# Tuning an antibody Fv against a UPF0223 family protein

The target, a UPF0223 family protein from Lapidilactobacillus: MEHNYSYPLDPDWSTAEILLVMHLYNLVEVAYEHQVNVAEFRNVWHEYTYFYPAKMDQRRLDHEFNAVSGYSIYRVQQAVQKAAPNQKTITMK

The starting Fv: VH: EVKLEESGGGLVQPGGSMKLSCAASGFPFEYVTMDWVRQSPEKGLEWVAEIGTKYNDYATNYAESVKGRFTISRDDSRSVVYLQMNNLKPEDTGIYYCTGIYMAYWGQGTTLTVSS VL: DIVLTQSPASLAVSLGQRATISCRASESINGSFITYLNWFQQKAGQPPKFLIYAASRLASGVPARFSGSGSGTDFSLIIHPVEEDDTAVYFCQQSNIGPTTFGGGTKLEIK

The two are predicted to dock like this:
Amino acid sequence: MEHNYSYPLDPDWSTAEILLVMHLYNLVEVAYEHQVNVAEFRNVWHEYTYFYPAKMDQRRLDHEFNAVSGYSIYRVQQAVQKAAPNQKTITMK
Amino acid sequence: EVKLEESGGGLVQPGGSMKLSCAASGFPFEYVTMDWVRQSPEKGLEWVAEIGTKYNDYATNYAESVKGRFTISRDDSRSVVYLQMNNLKPEDTGIYYCTGIYMAYWGQGTTLTVSS
Amino acid sequence: DIVLTQSPASLAVSLGQRATISCRASESINGSFITYLNWFQQKAGQPPKFLIYAASRLASGVPARFSGSGSGTDFSLIIHPVEEDDTAVYFCQQSNIGPTTFGGGTKLEIK
Repeated sequence: MEHNYSYPLDPDWSTAEILLVMHLYNLVEVAYEHQVNVAEFRNVWHEYTYFYPAKMDQRRLDHEFNAVSGYSIYRVQQAVQKAAPNQKTITMK
Repeated sequence: EVKLEESGGGLVQPGGSMKLSCAASGFPFEYVTMDWVRQSPEKGLEWVAEIGTKYNDYATNYAESVKGRFTISRDDSRSVVYLQMNNLKPEDTGIYYCTGIYMAYWGQGTTLTVSS
Repeated sequence: DIVLTQSPASLAVSLGQRATISCRASESINGSFITYLNWFQQKAGQPPKFLIYAASRLASGVPARFSGSGSGTDFSLIIHPVEEDDTAVYFCQQSNIGPTTFGGGTKLEIK
């Protein structure tokens, strides 16, 4: 699917943080549009929460991404947490 | 502060072997794909190898020029990535960098010279 | 593999003037919305350092006199005005398709 929005990225973030958040946004898109690898999402989620440990920052990014994409980072994370041990992918409905 | 420090370079004869190490700190190493990139005057910057994390069973990929001769590995408990290089050729001469976090961080590099 | 061809191989520019460096990809580099074409700066004796990501976005701490543009196969790095500190080799890099590849580099000197 072609996307008609820009990723909400803060120019004050480090280059590493920006690239990481771009990867997270892309995995959320994949979860809604196709199917996302559960293990990959968990791996990126751990990187993300290391650099953004504050829940307020995580909620802000979720709100900003939802505003442009209609997708929710938080809802994908919840679905990944609920995935069965042998479930390799998830798709958001 | 992110820190990457390579070591293990030196002079080796063609056909010889060498093992490079890269010590990492300041980021969640076990969740980060790590790469080796080399640099020579003739070929410039050249990606060499990558190693994934637990999520993909530490999947590895290699440049065609090193496949079968080089092995990348990692020790997450020590936060170190390695590059075992066998059957070295003069073309392998260069500065070897380890990189992480989408190549946002680079070490200072370690120099390998393959010469008779 | 995607081949990135940089031109010129070396460039001498007067202080305060404009430097333009070209990077051409062997096939189109397109992401969904983001083109993963990056620029690195390498000063003598140092590792490469991120300068531009996503073709046109400045990496953290990079002064506004650097800019990037382009899409598809043709990309440019522009430095204006050029300063003494800009003496370095500049590399383009792609991570859209296949293994990561780099351009051959462009050496910038201040004359």

The site is mostly helical. VH CDR-H3 and the VL framework meet the largely nonpolar stretch from Thr15 to His23, CDR-H1 and CDR-H2 face the more polar Ala39 to Phe51, and CDR-L1 lies toward the N-terminus. Numbering is sequential along each chain. Binder residues are marked VH or VL, and unmarked residues are the target's. All structures and binding effects here are computed, not measured.

## The heavy-chain loops and their VL neighbours

Compared with the start, the variant carrying VH P28F, E30S and Y105N shows a predicted loss of affinity. VH Phe28 keeps the proline's contact with Tyr50 but not Phe51. VH Ser30 and Asn105 make no steady contact, giving up a light touch on Asn43 and packing against Ala16. Thinner packing may explain the result, though no single mutation can be blamed.

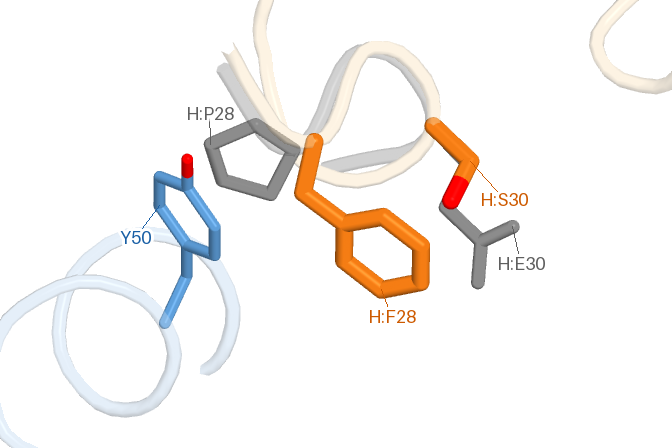
VH P28F and E30S near Tyr50, the old binder laid onto the new pose, with old side chains gray, new ones orange and target residues blue. Here and below, any dashes link polar atoms that lie close in one sampled model; some don't hold up in repeat predictions, and the text doesn't count them.

Following VH Y102P and Y105F with VL Y53R, modelled binding is greatly reduced. No reliable pose emerges, so the new contacts are unknown. The original VH Tyr102 covers Leu19 and Leu20 and hydrogen-bonds to His23, VH Tyr105 touches Ala16, and VL Tyr53 covers Ile18 and Met22. Removing two rings from this nonpolar surface is a plausible cause.

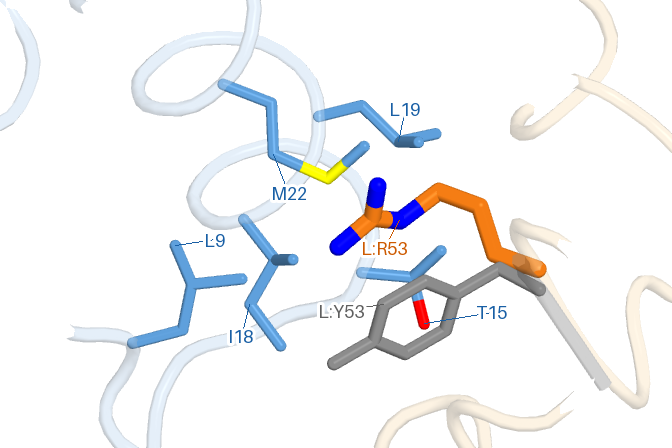
VL Y53R near Thr15, Ile18, Leu19 and Met22, laid onto the earlier design's pose.

With VH V32D, the predicted complex seems more loosely bound. The valine rests against Glu47, and aspartate puts a second negative charge in the same place, so repulsion is the likely reason.

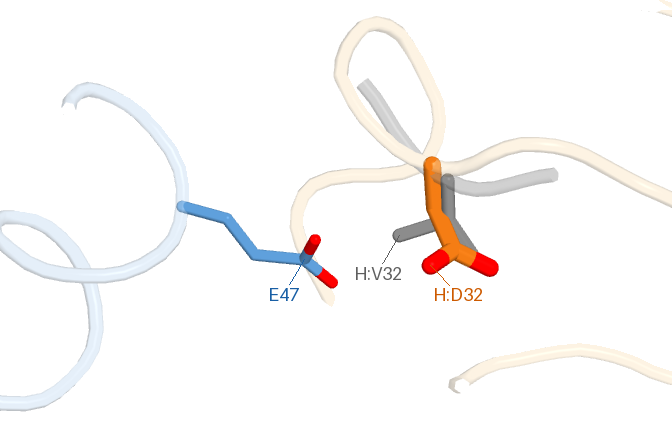
VH V32D beside Glu47.

VH A104L with VL F33I is predicted to enhance affinity over the start. VH Leu104 keeps Thr15 and Ala16 and also reaches Leu19, a natural partner for a longer hydrophobic side chain. VL Ile33 leaves His3 for Pro8, Val68 and Ser69. The pose shifts too, so credit cannot be divided. Both mutations carry forward.

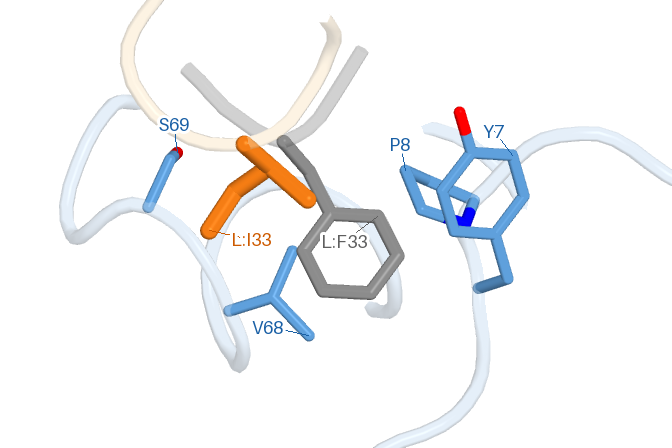
VL F33I near Tyr7, Pro8, Val68 and Ser69, the old binder laid onto the new pose.

Under VH P28R and N56L with VL I34F, the interface is expected to become stronger than in the best design so far. VH Arg28 keeps Tyr50, gives up Phe51 and forms a salt bridge with Glu47. VH Leu56 stays on Ala39 and trades Asn43 for Glu40. VL Phe34 adds Tyr7 to the isoleucine's Leu9, Met22 and Tyr25, a cluster well suited to an aromatic ring. The pose moves again, and all three mutations are kept.

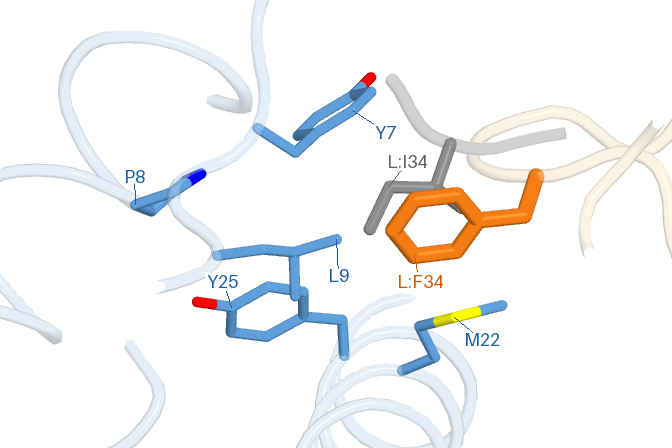
VL I34F among Tyr7, Pro8, Leu9, Met22 and Tyr25.

## CDR-H2 and CDR-H3

Computed for VH L56M: essentially unaltered binding. Methionine holds Glu40 and swaps Ala39 for Asn43, apparently an even trade between similar side chains. The leucine stays.

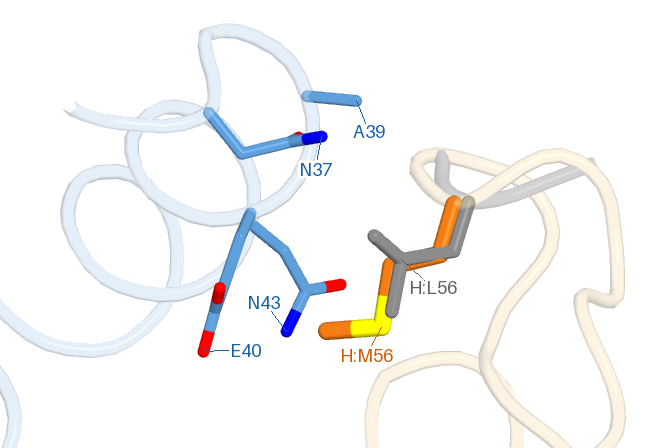
VH L56M near Asn37, Ala39, Glu40 and Asn43.

Against the best design so far, the binder carrying VH Y55G shows little change in predicted affinity. The tyrosine lies against Arg42, Asn43 and His46, whereas glycine only grazes Ala39. The lost contacts would suggest a penalty, so this ring seems to contribute less than its footprint implies. The mutation is not adopted.

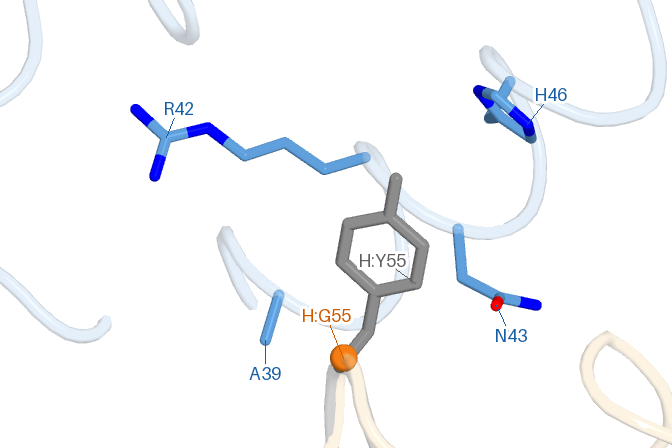
VH Y55G near Ala39, Arg42, Asn43 and His46.

Following VH Y102L and L104W, predicted binding drops sharply, and no dependable pose is found. Leucine at VH 102 cannot make the tyrosine's hydrogen bond to His23, and tryptophan may be too bulky for the leucine's spot on Thr15, Ala16 and Leu19. Either or both could be responsible.

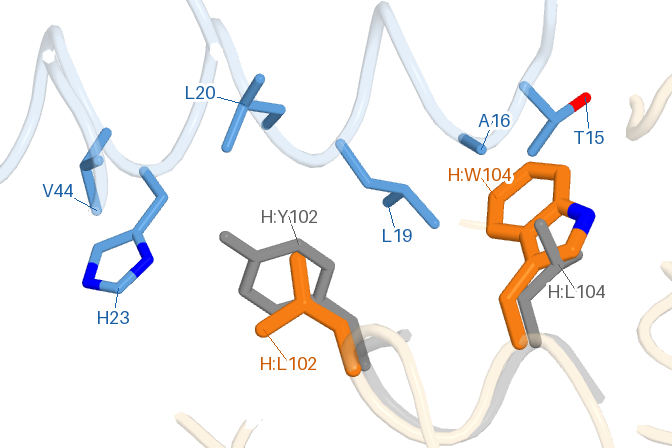
VH Y102L and L104W near Thr15, Ala16, Leu19, Leu20, His23 and Val44, laid onto the earlier design's pose.

With VH Y55K, the modelled complex seems far more loosely bound. Lysine retains Asn43 but loses Arg42 and His46. Since glycine is tolerated, the missing ring is an unlikely explanation. More probably, a positive charge is unwelcome near Arg42.

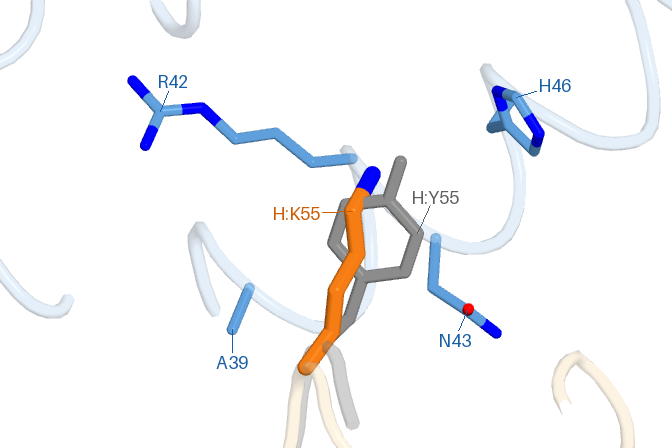
VH Y55K near Ala39, Arg42, Asn43 and His46.

## CDR-L1 and CDR-H1

VL Y36V is predicted to enhance affinity relative to the best design so far. The tyrosine leans on Met22 and hydrogen-bonds to its backbone, while valine makes no lasting contact. However, the backbones of VL Ile33 and Phe34 now both hydrogen-bond to Asn26, and VL Ile33 gains Tyr71. The smaller side chain probably lets the loop settle against the target. It carries forward.

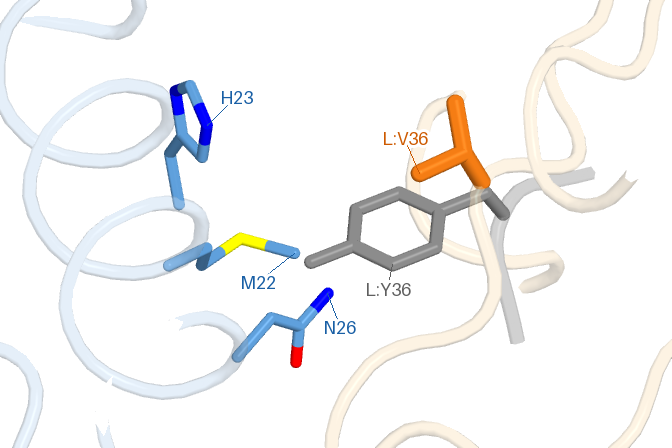
VL Y36V near Met22, His23 and Asn26.

Under VH R28G, the interface is expected to weaken. Glycine forfeits the Glu47 salt bridge and only brushes Tyr50. VH Tyr102 picks up a hydrogen bond to Glu47, but that apparently does not compensate.

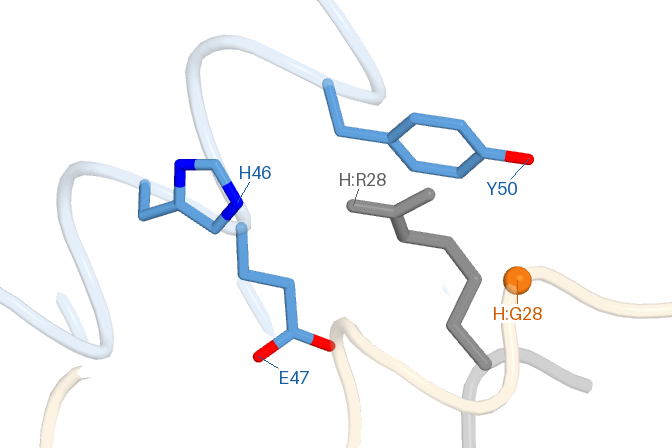
VH R28G near His46, Glu47 and Tyr50.

## Around Leu19, Met22 and Glu47

Computed for VL S32D with Y53R: much weaker binding. VL Arg53 keeps Ile18 and Leu19 but loses Thr15 and Met22, and a charge is probably a poor match for this patch. The pose shifts, taking VL 32 from the fringe of Asn26 and Glu29 to that of Met1 and His3, while VL Ile33 loses Glu29. Repulsion between the new aspartate and Glu29 could also contribute.

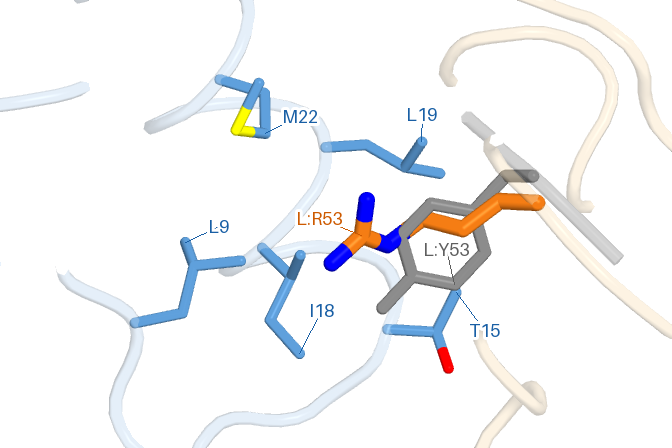
VL Y53R near Leu9, Thr15, Ile18, Leu19 and Met22.

Compared with the best design so far, the binder carrying VH Y102R shows a large predicted loss of affinity. Arginine keeps Leu19, Leu20 and the His23 hydrogen bond, and even forms a salt bridge with Glu47. But VH Arg28 loses its own bridge to that glutamate, so the charge pair is only relocated. A flexible, charged side chain probably also covers the leucines less well than a ring.

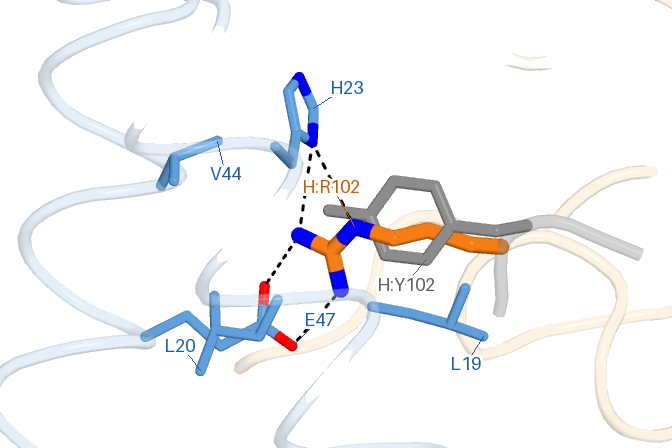
VH Y102R among Leu19, Leu20, His23, Val44 and Glu47.

Following VH R28P, a return to the starting residue, modelled binding is reduced. Proline sits on Tyr50 and Phe51 but cannot pair with Glu47. Together with the glycine result, this suggests that the arginine itself contributes, probably through its salt bridge. VH Arg28 stays.

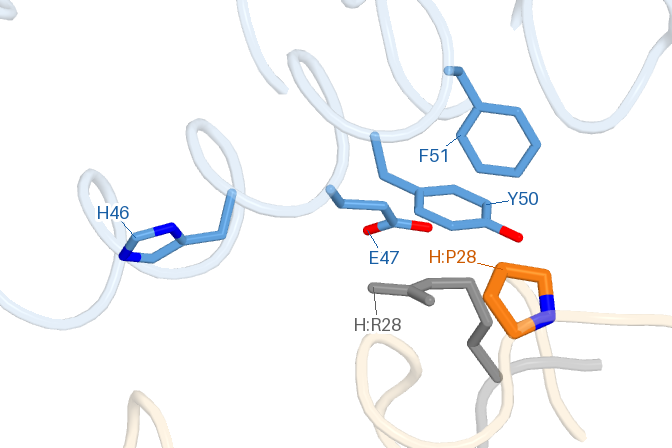
VH R28P near His46, Glu47, Tyr50 and Phe51.

With VL F34P and Y53R, the predicted complex seems much more loosely bound. Proline loses the ring's contacts with Tyr7, Leu9, Met22 and Tyr25, along with the backbone hydrogen bond to Asn26. VL Arg53 holds only Leu19 and Met22. Every variant containing VL Y53R fares far worse, although it is never tested alone.

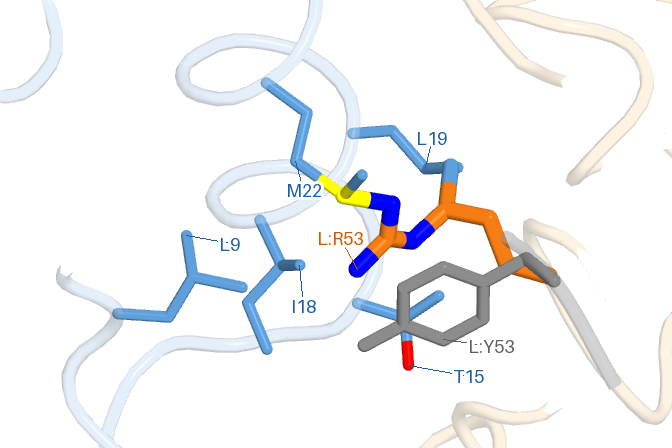
VL Y53R beside Leu9, Thr15, Ile18, Leu19 and Met22.

## The whole interface

The best design overall carries VH P28R, N56L and A104L with VL F33I, I34F and Y36V. It is predicted to bind far better than the start, with a confidently modelled interface.

Its sequence: VH: EVKLEESGGGLVQPGGSMKLSCAASGFRFEYVTMDWVRQSPEKGLEWVAEIGTKYLDYATNYAESVKGRFTISRDDSRSVVYLQMNNLKPEDTGIYYCTGIYMLYWGQGTTLTVSS VL: DIVLTQSPASLAVSLGQRATISCRASESINGSIFTVLNWFQQKAGQPPKFLIYAASRLASGVPARFSGSGSGTDFSLIIHPVEEDDTAVYFCQQSNIGPTTFGGGTKLEIK

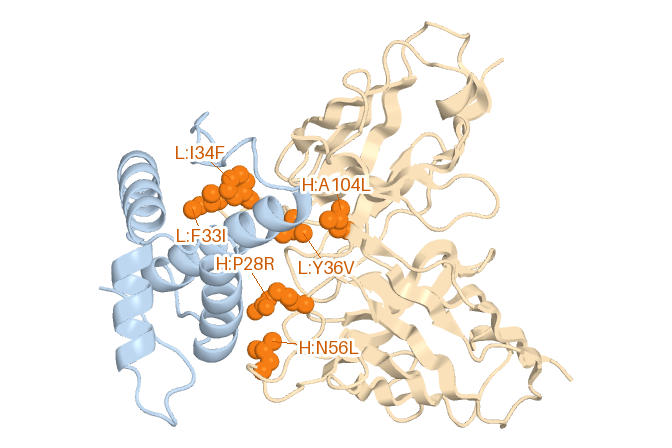
The final complex, target pale blue and binder pale orange, with side chains that differ from the start as orange spheres.

The predictions favor hydrophobic and aromatic cover from Thr15 to His23: tyrosine at VH 102, with its hydrogen bond to His23, leucine at VH 104 and tyrosine at VL 53. In CDR-L1, they favor VL Ile33 and Phe34 against Tyr7, Tyr25 and their neighbours, with a small residue at VL 36 that seems to let the backbone reach Asn26. On the polar side, Glu47 is best met by arginine at VH 28. CDR-H2 is more forgiving, accepting tyrosine or glycine at VH 55 and leucine or methionine at VH 56.

The predictions argue against aspartate at VH 32 beside Glu47, lysine at VH 55 near Arg42, and arginine at VH 102. Arginine at VL 53, tryptophan at VH 104, and proline at VH 102 or VL 34 are also suspect, though the evidence comes only from combined mutations.